# Sequence edits in a minibinder against Pneumocystis D-aminoacyl-tRNA deacylase

The target is D-aminoacyl-tRNA deacylase from Pneumocystis.

Target sequence: MHAVIQRVISANVKVNHQKISSISQGLVVFVGINDTISDVENLTQTILKLRLFDSIKDGERKKWNQNIKDIGGEILLSQFTLQARIKKSKPDFHMAAKSEEAKELYIRILEKLRQNLGDDKIKEGIFGAMMEVQLINDGPVTIDYDTQS

Starting binder sequence: DDDDDDRRSVSLRFALVPVEDEDGRPVFFRVRFEASSDGDDPVVFIEVVLSDDDDDDDEVVKALAKALLKLHDWLRKNGLRRVTTIIRIVADAR

Folding the sequences together gives this model.
Amino acid sequence: MHAVIQRVISANVKVNHQKISSISQGLVVFVGINDTISDVENLTQTILKLRLFDSIKDGERKKWNQNIKDIGGEILLSQFTLQARIKKSKPDFHMAAKSEEAKELYIRILEKLRQNLGDDKIKEGIFGAMMEVQLINDGPVTIDYDTQS
Amino acid sequence: DDDDDDRRSVSLRFALVPVEDEDGRPVFFRVRFEASSDGDDPVVFIEVVLSDDDDDDDEVVKALAKALLKLHDWLRKNGLRRVTTIIRIVADAR
């Protein structure tokens, strides 16, 4: 399971020019799902534990000492490419089954994140929709993470 | 001569960012920078152009990660800390 994690000041998802979800300070996570169920726990714990945020204590900045939960931040989880390919090119039975498996793993990621941060902190797009993700980089900070490496 | 009409973009830069998938096949991103001279933050557009090849979401996300890391390095080198980035999939018109 591969993810790119982007620290943001804010982000939103648009479908057909309509904003369907948005977050303030937090993380945007683009996830590419393979069929490995054990990677869900690995990915979600990594996202939750990564200390990418500064704090100020006694007038001093402490660099990268807080995680997403410490700052009360939000996460926008995005998985958006597979259904666009199926609709565009060549629908077949194997692609449809792979999409259903990926959707189940995507839902498990959302559930784990929501269990840890609260339902209102975890936003998503529409699984399989053609989406436009708009974000404002913070830093910038970009983490490339592969659960299989 | 017409410097007063500079509110749209200070600089437009276009790059085809070739990144390779797991099999070494090129996945191309169009990266376009738009900046306003009126104090707006610069805007980056990343358009992921899908081919009809066997790529899956995992391969596309790997390629996106490489493109965003290259963008990250470019932003840092140019002192740009806050950039609006717009990411979308663009189907190859065939």

All structures are computed models, and all effects on binding are predicted from them rather than measured.

1. D52E+L69E is made in the starting design, the initial reference, where binder D52 forms a salt bridge with target K88 and L69 lies against target T142 and D144. Predicted affinity falls, and the variant is dropped. E52 only grazes target K88, and E69 has no lasting contact. A weakened salt bridge and repulsion from target D144 may both contribute.

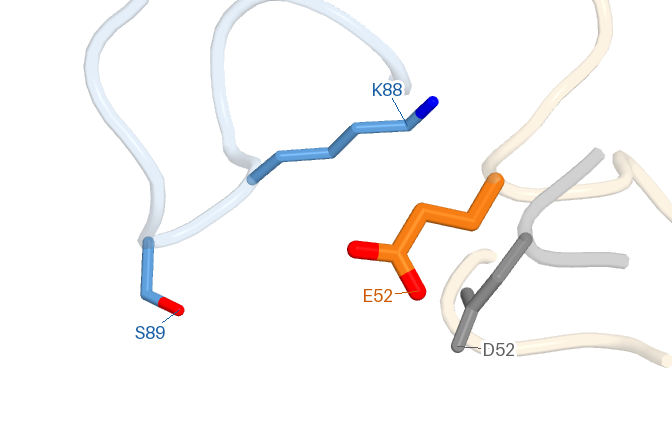
D52E beside target K88 and S89, with the old side chain in gray, the new one in orange and target residues in blue. Each close-up shows one of several predicted models, with close polar atoms joined by dashes; the text counts only contacts that most of the models share.

2. R81N+I86T alters a loop arginine whose backbone hydrogen-bonds to target G139 and a strand isoleucine touching target E132 and Q134. The modelled complex is less stable, so the reference stands. N81 keeps the backbone bond, but T86 loses target Q134, and binder D57 loses its hydrogen bonds to target Q79 and T81. Reduced packing by the smaller threonine is one possible cause.

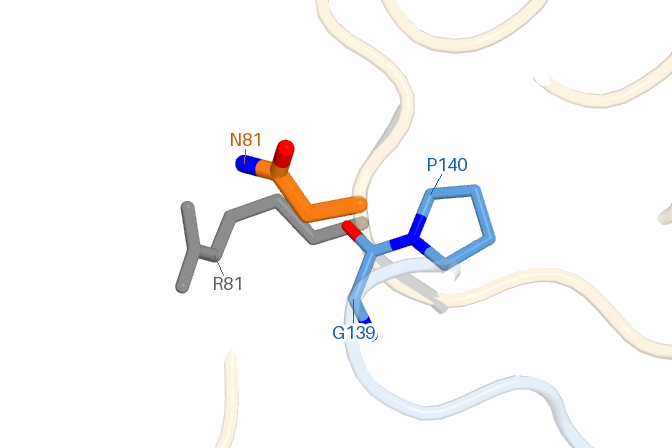
R81N with target G139 and P140.

3. D54E+I87N changes D54, which has no persistent contact, and I87, which rests against target F30 and pairs its backbone with target V133. The variant is predicted to be the weaker binder and is discarded. It cannot be placed reliably on the target, so its contacts are unknown. A polar amide plausibly suits the nonpolar surface around target F30 poorly.

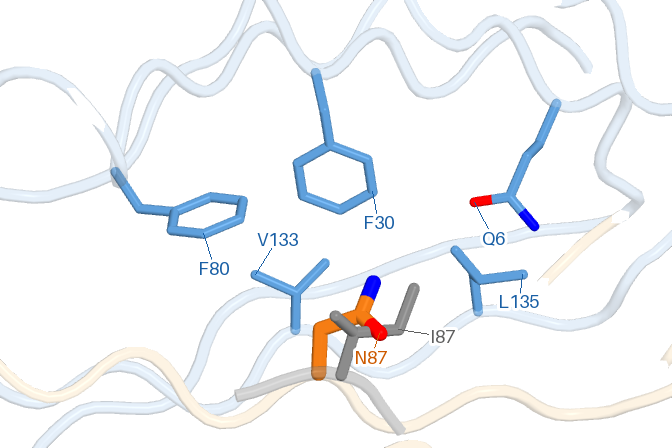
I87N with target Q6, F30, F80, V133 and L135.

4. In T85V+R94Q, the original threonine touches target L135, pairs with its backbone and hydrogen-bonds to target N137, while R94 has no regular partner. Predicted affinity rises, and the variant becomes the reference. V85 retains the interactions with target L135 but gives up the bond to N137, and Q94 stays free. Binder V61 and L64 gain contact with target F30 and F80, respectively. Replacing a hydroxyl with a methyl beside a leucine probably helps, although neither edit is tested alone.

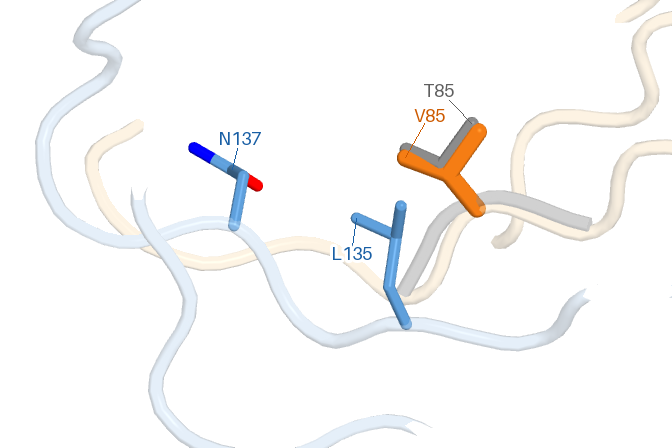
T85V with target L135 and N137.

5. D58R+H72D edits the binder helix, where D58 touches target N34 and H72 touches target P140, V141 and T142. The complex is computed to be more stable, and both edits are carried forward. R58 extends to target M1 and H2 as well as N34. D72 stays against target P140 and hydrogen-bonds to the backbone and side chain of T142. The gain may reflect arginine's reach, the carboxylate's ability to accept hydrogen bonds, or both.

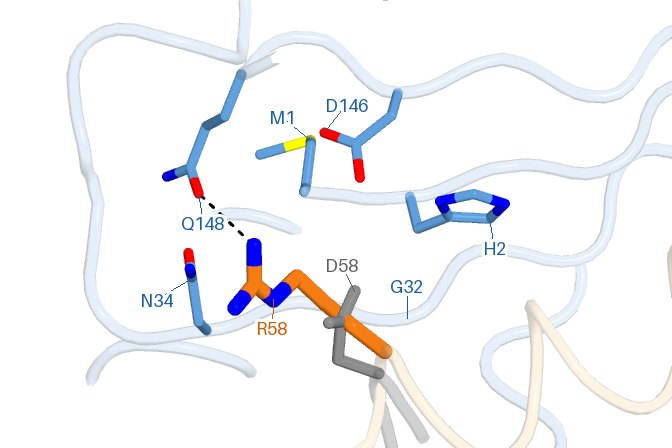
D58R with target M1, H2, N34 and D146.

6. V60P+R88Y replaces a valine touching target T81 and an arginine salt-bridged to target E132. The variant is expected to bind about as well as the reference, which is retained. P60 meets target F80 instead, and Y88 lies against target E132 without pairing charges. The salt bridge may be dispensable, or offset by a new one between binder D52 and target R85.

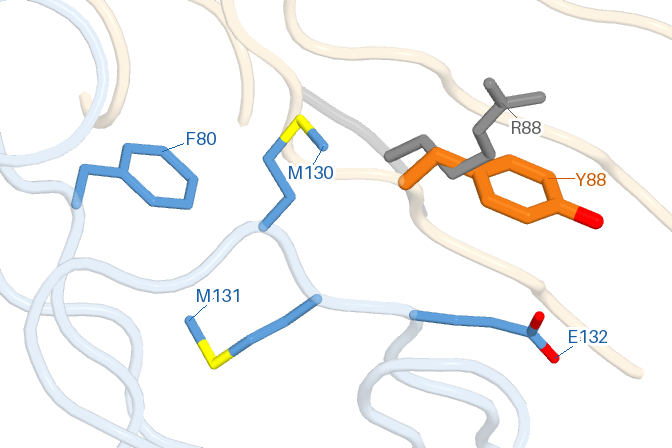
R88Y with target F80, M130, M131 and E132.

7. R58L+L64I+I87D changes residues that contact target M1, H2 and N34 (R58), V4 and F30 (L64), and F30 and F80 (I87). Computed affinity falls, and no edit is kept. L58 loses target M1, and I64 moves to target F80. D87 still pairs with target V133 but leaves the aromatic rings. A charge on this nonpolar patch is a likely cost, though the other edits may share responsibility.

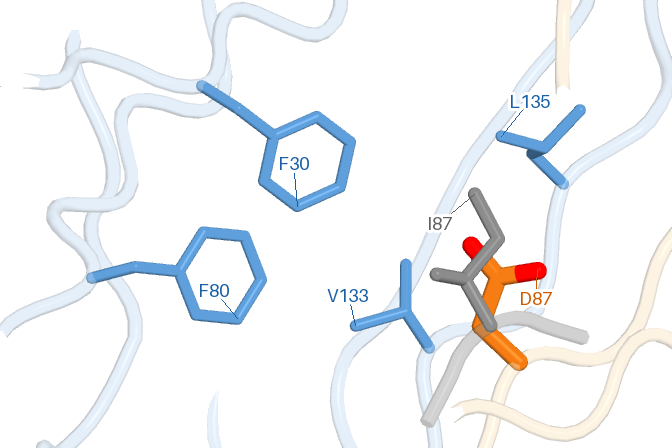
I87D with target F30, F80, V133 and L135.

8. D55E+L75F+V85E alters D55, whose backbone bonds to target R85, along with L75 and V85, which sit against target P140 and L135, respectively. The modelled complex is far less stable, and the reference is unchanged. No dependable binding arrangement emerges. Burying glutamate beside target L135 could disrupt the strand pairing, and the larger F75 could crowd target P140.

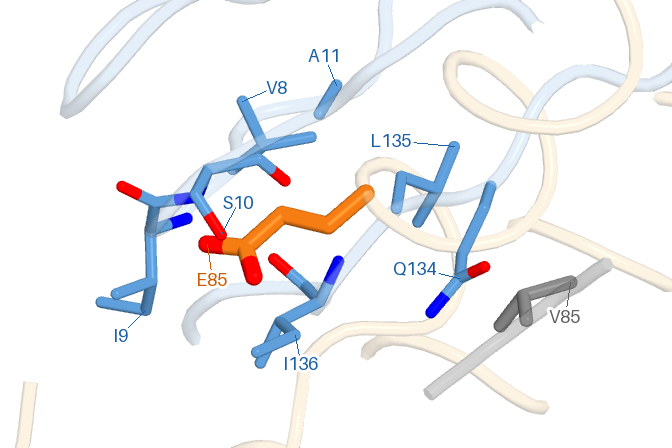
V85E overlaid on the reference pose, with target V8, I9, Q134, L135 and I136.

9. R58M+K62G replaces the arginine lying across target M1, H2 and N34 and a lysine touching target H2. The variant is predicted to be an equally good binder and is not adopted. M58 keeps the arginine's contacts and adds target G32, whereas G62 scarcely reaches target H2. This suggests that length matters more than charge at binder position 58, and that K62 contributes little.

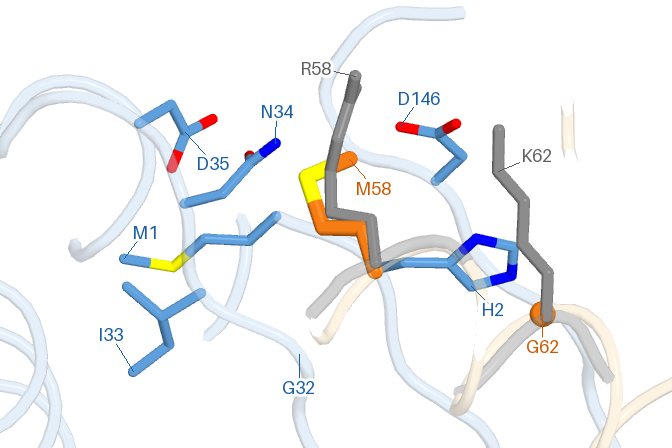
R58M+K62G with target M1, H2, G32 and N34.

10. I87L+R88K edits the strand where it meets target F30 and F80 through I87 and target E132 through R88. Predicted affinity stays about level, and the reference remains. L87 preserves backbone pairing with target V133 but loses the aromatic contacts. The new lysine only brushes target M131, while binder R58 gains a salt bridge to target D146. Leucine may supply enough nonpolar bulk, but the contacts do not fully explain why the losses cost so little.

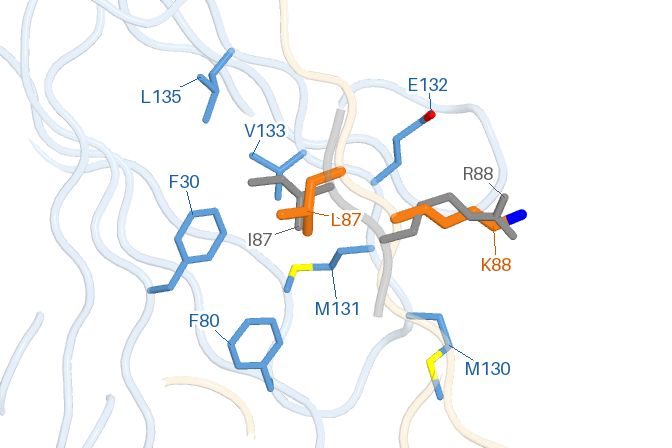
I87L+R88K with target F30, F80, M131, E132 and V133.

11. L50F+I87A enlarges a residue touching target A84 and shortens the one against target F30 and F80. The complex is predicted to be less stable, and the variant is set aside. F50 contacts target L82 and R85, A87 keeps only its backbone bond, and binder D55 and D57 lose their polar links to target R85. Given the tolerance for leucine, alanine may be too small, although L50F could also be responsible.

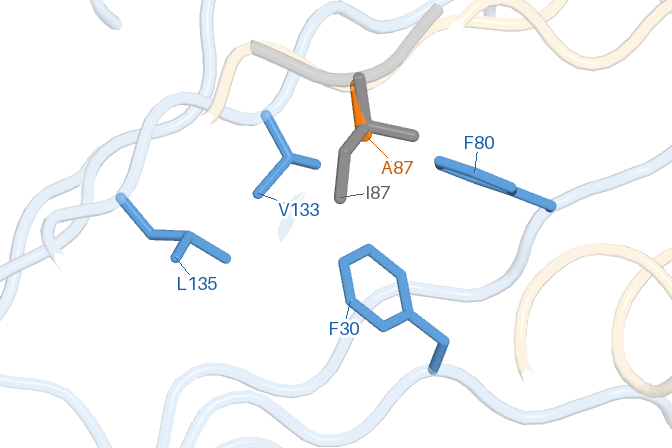
I87A with target F30, F80, V133 and L135.

12. V61K+L68T changes a valine nestled among target H2, A3, F30, V31 and G32 and a leucine touching target V4. The variant is predicted to be a far weaker binder and is dropped. Its position on the target is too uncertain to assign contacts. A long, charged lysine probably fits this enclosed site badly, and threonine may reduce the nonpolar cover over target V4.

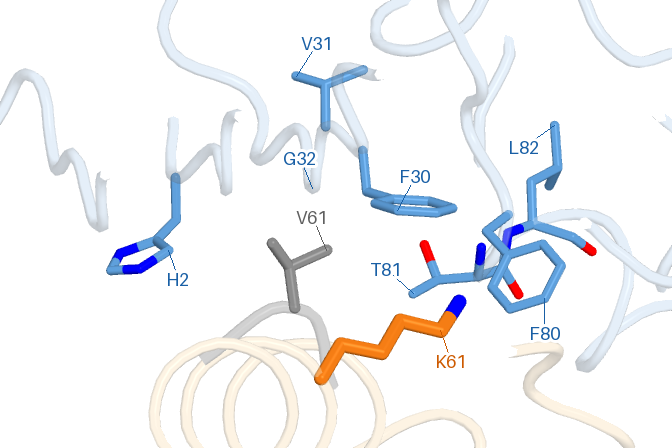
V61K overlaid on the reference pose, with target H2, F30, V31, G32 and F80.

13. V61A+R81E+A91L alters the same valine, the arginine backbone-bonded to target G139, and an alanine touching target K88. Modelled affinity rises, making this variant the reference. A61 touches target H2 and F80, E81 adds a backbone hydrogen bond to target N137, and L91 remains against target K88. Salt bridges form from binder D52 to target K88 and from binder R58 to target D146. Alanine may let the helix settle more favorably, but no single edit can be credited.

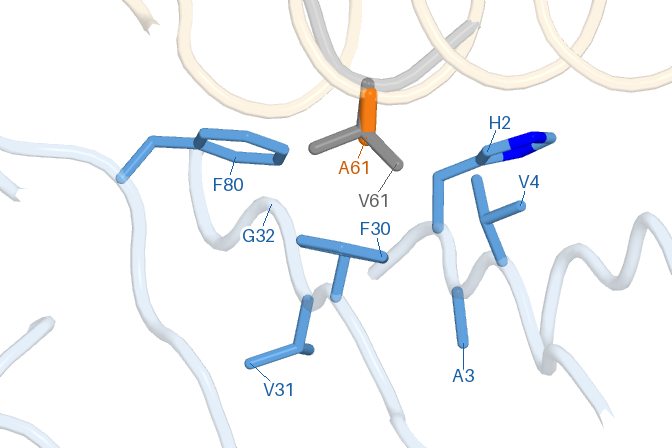
V61A with target H2, A3, F30, G32 and F80.

14. In D56S+D57E+L91N, the original D56 hydrogen-bonds to target N34, D57 touches target G32 and F80 and pairs with R85, and L91 touches target K88. The computed complex is about equally stable, so the reference is kept. S56 and N91 make only marginal contact, while E57 hydrogen-bonds to target Q79 and the backbone of target I33. These bonds may compensate for the lost interactions, including the salt bridges from binder D52 and D57.

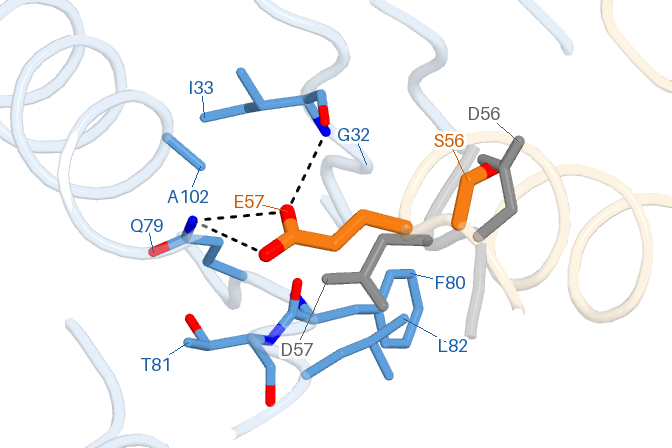
D56S+D57E with target G32, I33, Q79 and L82.

15. V83T+I86T changes a valine whose backbone bonds to target N137 and the isoleucine against target E132 and Q134. The variant is expected to be the weaker binder and is not kept. The binder shifts, and T83 and E81 lose their bonds to target N137, although T86 retains its contacts. The added hydroxyl at position 83 may unsettle the loop, but I86T, shared with variant 2, could also contribute.

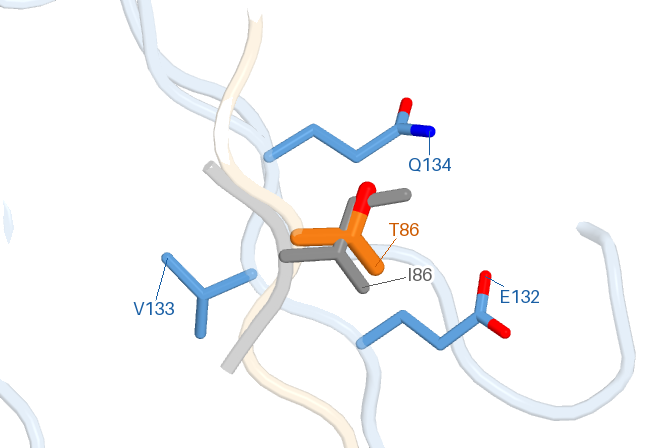
I86T with target E132, V133 and Q134.

The best design is variant 13, which carries D58R+V61A+H72D+R81E+T85V+A91L+R94Q. Its interface is modelled with confidence, and it is predicted to bind far better than the starting design.

Final binder sequence: DDDDDDRRSVSLRFALVPVEDEDGRPVFFRVRFEASSDGDDPVVFIEVVLSDDDDDDREVAKALAKALLKLDDWLRKNGLERVTVIIRIVLDAQ

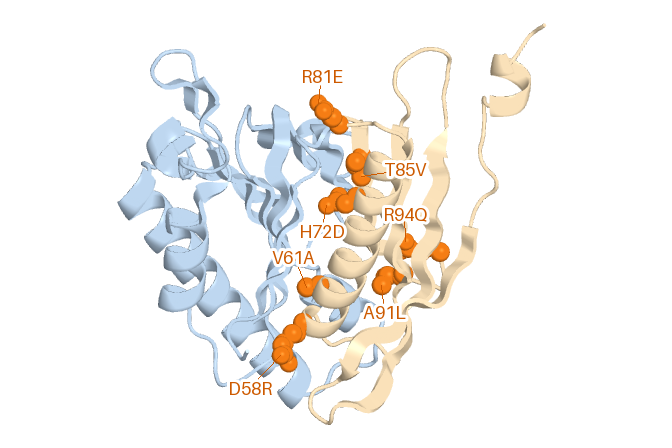
The final complex, with the target in pale blue, the binder in pale orange and side chains that differ from the start as orange spheres.

The predictions favor a binder whose loop and strand, at positions 81, 83, 85 and 87, pair through the backbone with target G139, N137, L135 and V133. The preferred side chains are valine at 83 and 85, isoleucine at 86, and isoleucine or leucine at 87. On the binder helix, they favor a small nonpolar residue at 61, leucine at 64 against target F30 and F80, and leucine at 69 and aspartate at 72 beside target T142. A long side chain at 58 suits the surface around target M1 and H2, while binder positions 56, 57, 60, 62, 88 and 91 appear tolerant of change.

Because edits are tested in groups, each preference is an inference. On that basis, the predictions disfavor lysine at binder position 61, glutamate at 69 or 85, threonine at 83 or 86, and a small, polar or charged residue at 87.